Biochemist: The target is a DUF2767 domain-containing protein from Budvicia aquatica, possibly just one domain of it, and the binder is a nanobody, numbered sequentially along its chain.

The target sequence is MVAFPFSGNATIHHSLFILFVIYGRVMMSIENIKFMQDERCRIIGKAVCRLNTLGMEISRETIINTLHILISETDDVKLQQGIQQSIDMFIITNGKFN

The starting nanobody is QVQLQESGGGLVQAGGSLRLSCVASGRISSFSSMVWFRQAPGKERKFVAAITRVGISYAESVKGRFTISRDNAKNTVHLQMNSLKPEDTAVYYCHSFDSVTGSKYWGKGTQVTVSS

This is the structural model for those sequences.
């Protein structure tokens, strides 16, 4: 077997570049997931604070109801989308098809 | 342009039933979320029921008595209201929210009055 004259330099450089791109995409995805989890918690906190201020029961259903009200009260599209995502996750994860 | 039109309100005796309809016209190609709210005079608007891409939600005060449904063929959302109580007296509003565009639309409301 020939000691690889082509070998490693060009192929290794190309492979390291591809691994670097893949690593960068994975790290961006992890950061996005963490940001969305934090935003969801903040939005749910807004609903809980509102319920508590009004003296209302805090439950899965009253939180969902309050989130629908909050969507109707804002024109901030990013906030509206985050609130809708929070509603969807409540429906999917715990109420499991009410 | 998109317009929401509620219908089916009226006066009914306690224990009776009403069926509300909300017809969307214009360019809503799909209803991503449709919500019924209600508002009694001098009170804050309250959530009644919603139908979204992933499921249906009800206010506790109407659960088991009200049913929300969607007729995609007619671009219409319904609220079947059974076992009505005087506390259900309010103007009922249909609300549409498109989570992709952020567009929101309100209907003009339909009066529901439940007498003792």
């Amino acid at each position: 077997m020939v000691a690889f004259p082509f070998s490693g330099n060009a192929t290794i450089h190309h492979s390291l570049f591809i691994l670097f791109v893949i690593y960068g995409r994975v790290m961006m995805s992890i950061e996005n997931i963490k940001f969305m989890q934090d935003e969801r918690c903040r939005i749910i906190g807004k609903a809980v604070c509102r319920l508590n201020t009004l003296g209302m029961e805090i439950s899965r259903e009253t939180i969902i109801n309050t989130l629908h009200i909050l969507i109707s009260e804002t024109d901030d599209v990013k906030l509206q989308q985050g609130i809708q995502q929070s509603i969807d996750m409540f429906i999917i994860t715990n109420g499991k098809f009410n | 342009q998109v317009q929401l039109q509620e219908s089916g309100g009226g006066l009914v005796q306690a224990g009776g039933s009403l069926r509300l309809s909300c017809v969307a016209s214009g360019r809503i190609s799909s209803f991503s979320s449709m919500v019924w709210f209600r508002q009694a005079p001098g009170k804050e608007r309250k959530f009644v029921a919603a139908i979204t891409r992933v499921g249906i939600s009800y206010a506790e005060s109407v659960k088991g008595r009200f049913t929300i449904s969607r007729d995609n063929a007619k671009n219409t959302v319904h609220l079947q209201m059974n076992s009505l109580k005087p506390e259900d007296t309010a103007v009922y509003y249909c609300h549409s929210f498109d989570s992709v565009t952020g567009s929101k639309y309100w209907g003009k409301g339909t009066q529901v009055t439940v007498s003792s």

How does it sit?

Structural biologist: It lies against a mostly helical surface. Framework residues F37, F47 and W106 cover the target's N65, H68, I69 and S72, while K63 pairs with the target's E61. From CDR2, R53 forms a salt bridge with the target's D88. From CDR3, F97 rests on the target's I71, Q80 and Q84, and K104 reaches its D75 and nearby backbone. The structures and binding effects here all come from prediction, so they are plausible guesses rather than measurements.

Biochemist: What does T52D in CDR2 do?

Structural biologist: It is predicted to boost binding greatly. Threonine only grazes the target's H68, Q84, D88 and I91, whereas aspartate hydrogen-bonds to H68 and Q84 and packs against I91. The nanobody's V35 also settles against the target's H68. The new hydrogen bonds presumably outweigh the cost of a negative charge near the target's D88. This mutant becomes the current lead.

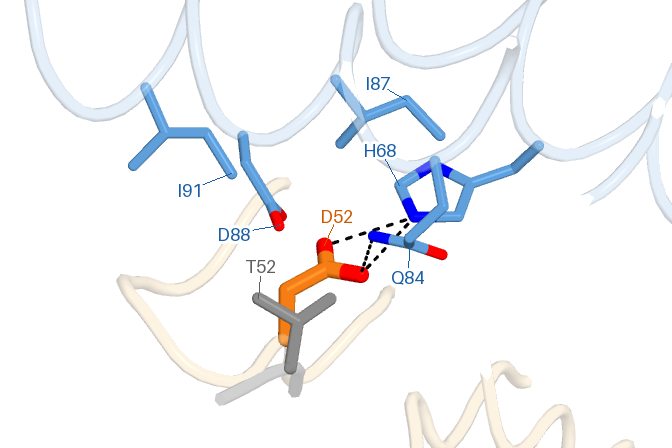
T52D beside the target's H68, Q84, D88 and I91, with the old side chain gray, the new one orange and target residues blue. Only one of the repeated predictions is pictured each time, with dashes for its possible hydrogen bonds; the text goes by what most predictions agree on, which may be fewer bonds.

Biochemist: And D52W together with A59Y?

Structural biologist: That mutant underperforms badly in silico. Tryptophan spreads over the target's I64, H68, I87 and I91 and hydrogen-bonds to D88, but gives up the bonds to H68 and Q84. Residue 59 stays at the fringe either way. Covering more surface may not make up for those polar bonds, though either substitution could be responsible. Neither is kept.

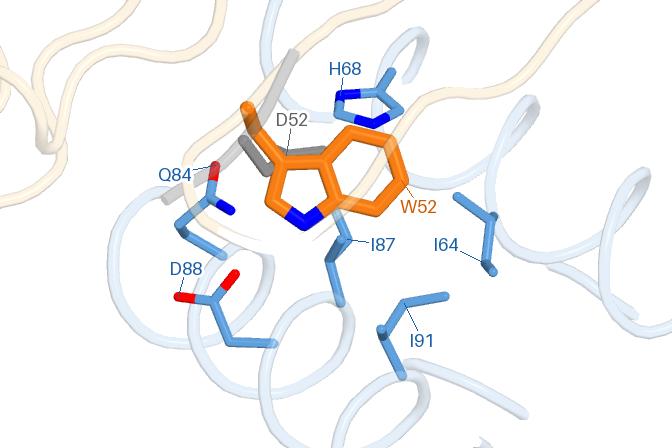
D52W among the target's I64, H68, Q84, I87, D88 and I91.

Biochemist: How does S99R in CDR3 fare?

Structural biologist: By the model, it is far less likely to bind. Arginine gains a salt bridge to the target's D88, but serine's backbone hydrogen bond to the target's Q81 goes. The nanobody's D52 also loses its hold on the target's H68 and I91, and V35 leaves H68. In this setting the new bridge seems to come at the expense of neighboring contacts, so the current lead stands.

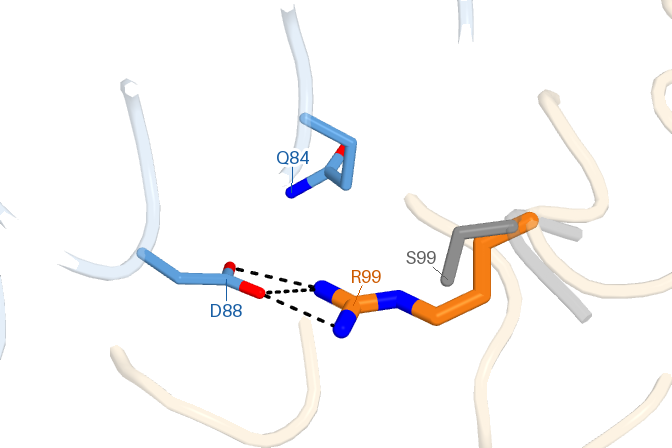
S99R with the target's Q84 and D88.

Biochemist: What about S33G in CDR1?

Structural biologist: It is computed to be strongly unfavorable, and is dropped. Serine hydrogen-bonds to the target's Q84, and with glycine the model cannot place the nanobody reliably. Losing the side chain may remove that bond or loosen the loop, but there is no trustworthy structure to check.

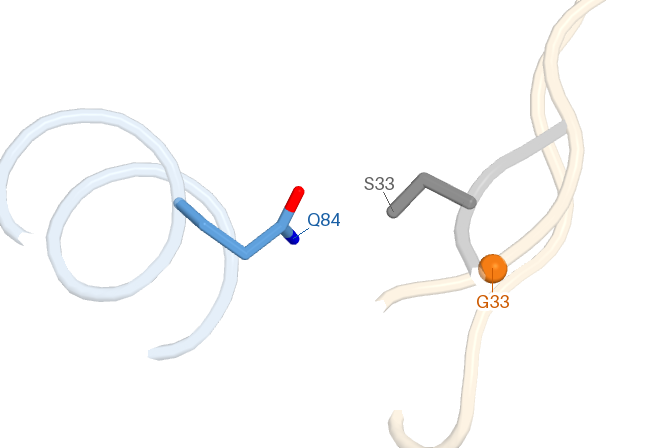
S33G next to the target's Q84.

Biochemist: Suppose D52I is combined with K104Q.

Structural biologist: The pair is predicted to diminish binding sharply, and no dependable complex emerges. Isoleucine cannot make aspartate's hydrogen bonds to the target's H68 and Q84. Glutamine lacks the charge that lysine brings to the target's D75, where it also bonds to the backbone of I71, S72 and T74. Either loss could matter, and both original residues stay.

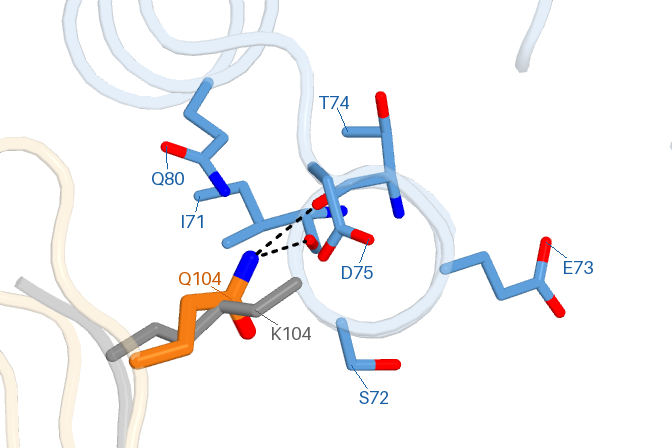
K104Q near the target's I71, S72, T74 and D75.

Biochemist: What comes of G55H with F97Y?

Structural biologist: This mutant outperforms the current lead in silico and replaces it. Glycine hardly reaches the target's I91, while histidine packs against both I64 and I91. Tyrosine keeps phenylalanine's contacts with the target's I71, Q80 and Q84. Elsewhere, the nanobody's S57 now engages the target's E61 and N65, S33 loses its bond to the target's Q84, and D52 packs on the target's H68 instead of hydrogen-bonding to it. Covering the two isoleucines is a plausible benefit, but neither substitution can be credited alone.

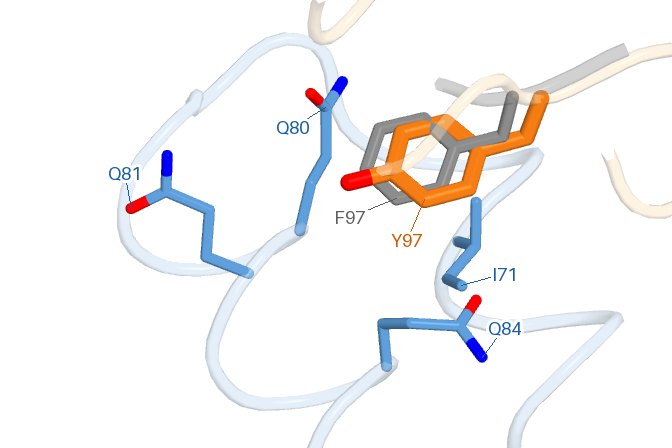
F97Y with the target's I71, Q80, Q81 and Q84.

Biochemist: What happens with S33R?

Structural biologist: Binding is predicted to diminish greatly, so serine stays. It now only brushes the target's H68, yet arginine leaves no convincing binding arrangement. Contacts don't explain this. Since glycine also does poorly, serine may offer a useful balance of small size and loop support.

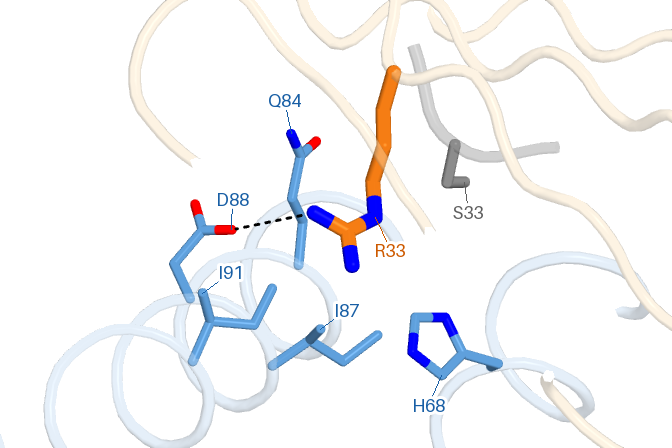
S33R near the target's H68, Q84, D88 and I91.

Biochemist: And D52F paired with R53N?

Structural biologist: The model rates it much less likely to bind and finds no reliable pose. Phenylalanine cannot supply aspartate's hydrogen bond to the target's Q84, and neutral asparagine cannot replace arginine's salt bridge to its D88. The pair is discarded without showing which matters more.

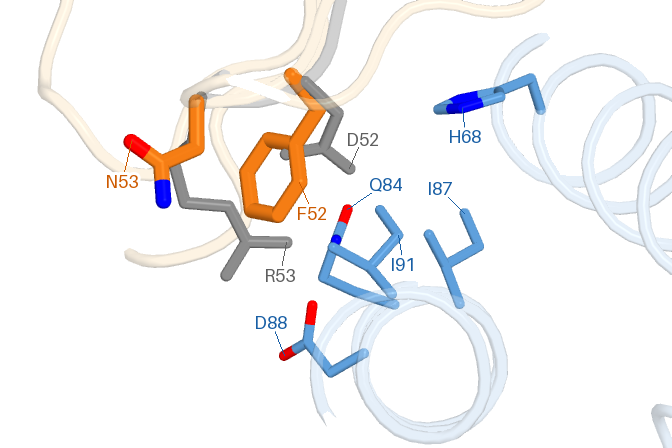
D52F and R53N, with the mutant laid onto the earlier design's pose, near the target's H68, Q84, D88 and I91.

Biochemist: What does D52F do by itself?

Structural biologist: It is computed to be unfavorable, though less severely than the pair. The ring packs on the target's Q84 and I91, but the hydrogen bond to Q84 and the contact with H68 vanish, as does the bridge from the nanobody's R53 to the target's D88. This site appears to suit a compact, charged hydrogen-bond acceptor better than a hydrophobic ring. Aspartate stays.

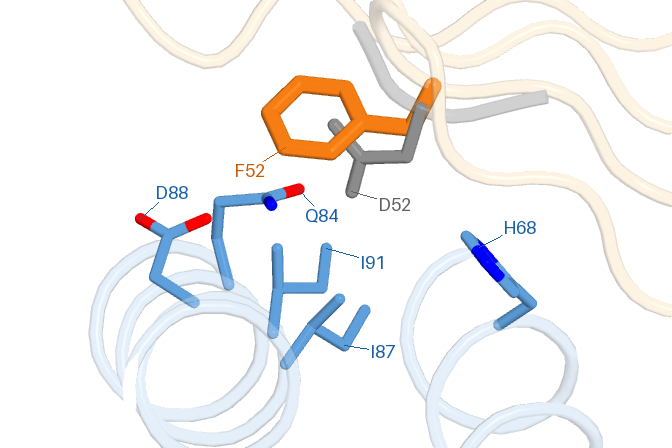
D52F among the target's H68, Q84, D88 and I91.

Biochemist: How about I56N in CDR2?

Structural biologist: It underperforms in silico and is not kept. Neither residue touches the target consistently, but the nanobody's D52 loses the target's H68 and Q84, and R53 loses the target's D88. The effect looks indirect, perhaps through the shape of the loop.

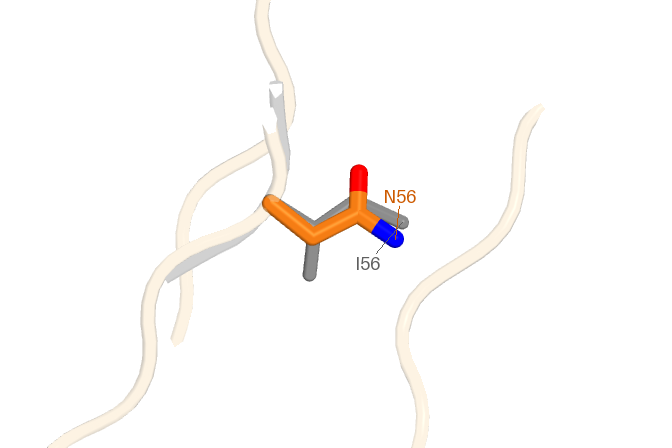
I56N, with no target residue close enough to be drawn.

Biochemist: What if Y58H comes with Y97S?

Structural biologist: Together they are predicted to diminish binding substantially. Residue 58 bonds to the target's E61 and N65 through its backbone, which histidine preserves. Serine at 97 hydrogen-bonds to the target's Q80, but gives up the ring's packing on I71, Q80 and Q84. Other contacts shift too, and the nanobody's R53 loses the target's D88. I suspect the missing ring, though this pair cannot establish that. The current lead is unchanged.

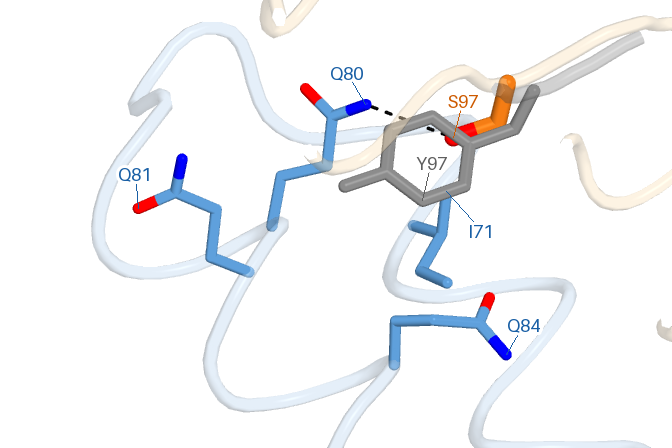
Y97S with the target's I71, Q80, Q81 and Q84.

Biochemist: And H55Y?

Structural biologist: Predicted binding is essentially unchanged. Tyrosine covers the target's I64 and I91 as histidine does, and adds a contact with the target's own F97 to no evident benefit. Either ring seems adequate for this hydrophobic patch, and histidine stays.

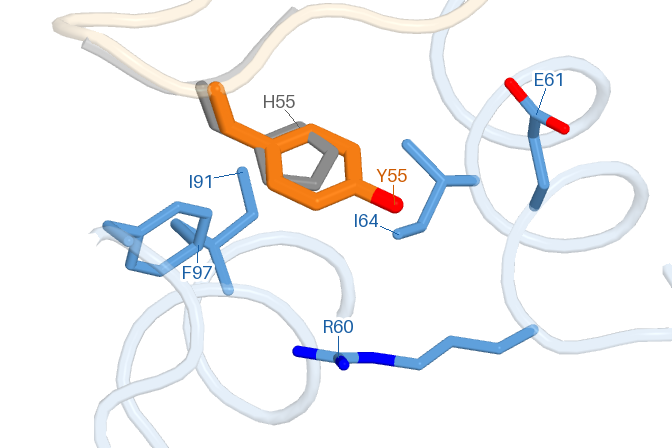
H55Y near the target's I64, I91 and F97.

Biochemist: How does H55M with Y58K compare?

Structural biologist: It falls far short of the current lead in silico and is set aside. Methionine still packs on the target's I64 and I91, and lysine keeps the backbone bonds to its E61 and N65. The contacts leave this result unexplained.

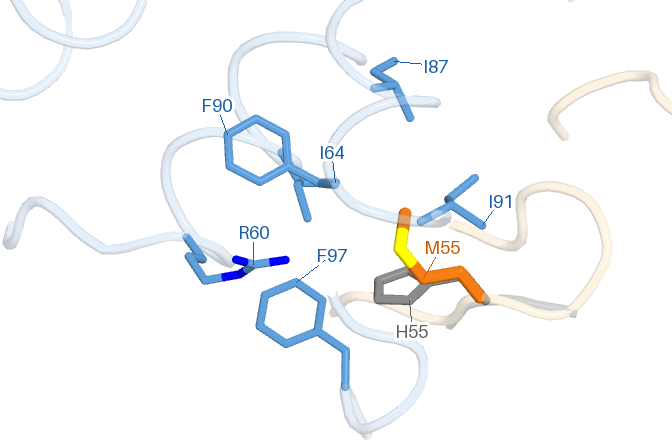
H55M near the target's I64, I87, F90 and I91.

Biochemist: What about I56E together with S99R?

Structural biologist: That mutant is more likely to bind, by the model, and becomes the current lead. Glutamate only skims the target's E61, where isoleucine had no steady contact. Arginine keeps serine's packing on the target's Q84 and adds a salt bridge to D88, this time with the surrounding contacts intact. S99R alone did poorly in an earlier background, so its value may depend on E56, or on H55 and Y97. The gain belongs to the pair.

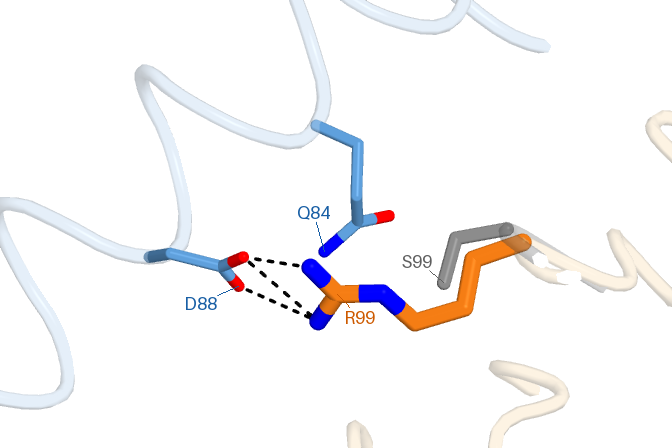
S99R beside the target's Q84 and D88.

Biochemist: And S57P with K104N?

Structural biologist: The combination is computed to be highly unfavorable, with no credible complex, and is dropped. Serine packs on the target's E61 and hydrogen-bonds to N65, whereas proline has no hydroxyl and constrains the backbone. Asparagine lacks lysine's reach and its charge for the target's D75. Either could account for the result.

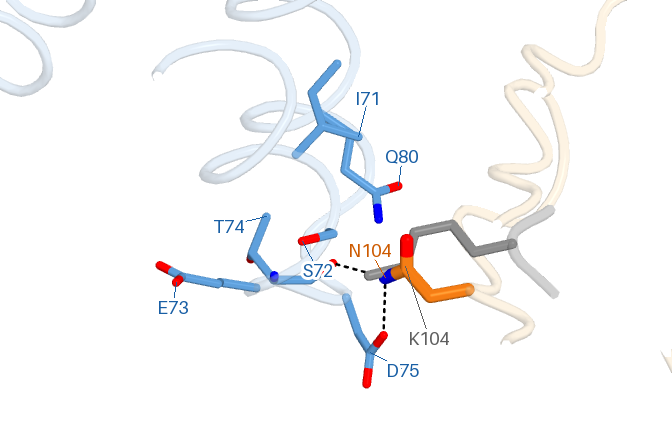
K104N near the target's I71, S72, T74 and D75.

Biochemist: What does Y97S do alone?

Structural biologist: It is predicted to diminish binding severely, so tyrosine stays. Without the ring on the target's I71, Q80 and Q84, the model cannot settle on a pose. This isolates the substitution and suggests that serine is too small to cover that surface.

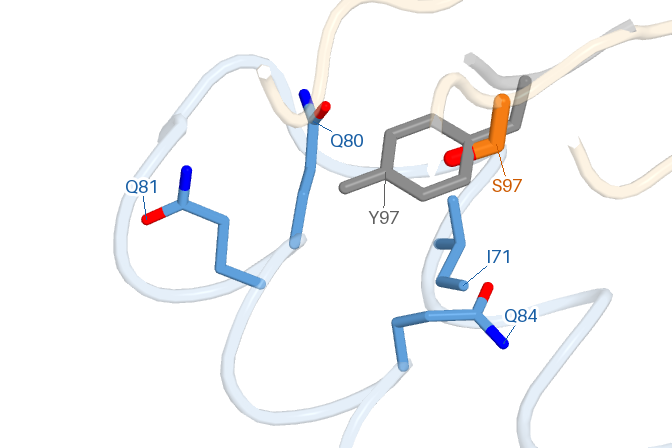
Y97S beside the target's I71, Q80, Q81 and Q84.

Biochemist: Which design comes out best overall?

Structural biologist: The one carrying T52D, G55H, I56E, F97Y and S99R. It far outperforms the start in silico, and its interface is predicted with confidence.

Its sequence is QVQLQESGGGLVQAGGSLRLSCVASGRISSFSSMVWFRQAPGKERKFVAAIDRVHESYAESVKGRFTISRDNAKNTVHLQMNSLKPEDTAVYYCHSYDRVTGSKYWGKGTQVTVSS

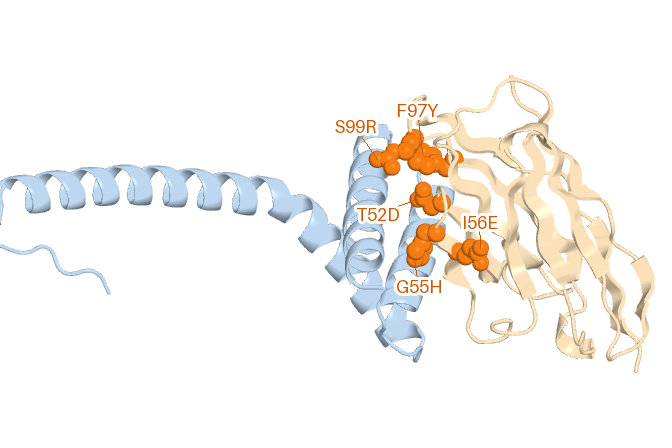
The whole final complex, with the target pale blue, the nanobody pale orange and side chains that differ from the start as orange spheres.

Biochemist: So what does this target want from a binder?

Structural biologist: The predictions favor aspartate at nanobody position 52, against the target's H68, Q84 and I91, and an aromatic ring at 97, over its I71, Q80 and Q84. Histidine or tyrosine at 55 suits the target's I64 and I91. Positive side chains meet its acidic residues: R53 at D88, K63 at E61 and K104 at D75. R99 also reaches the target's D88, but is favored only in the later background, alongside E56. The nanobody's S57 and the backbone of Y58 hold the target's E61 and N65, while V35, F37, F47, A50, H95 and W106 cover the helix from the target's N65 to S72.

The predictions argue against bulky hydrophobic residues at nanobody position 52, serine at 97, glycine or arginine at 33, and asparagine at 56. Replacing R53, S57, Y58 or K104 also looks risky, although those change only in pairs. An added contact is favored mainly when the ones around it survive.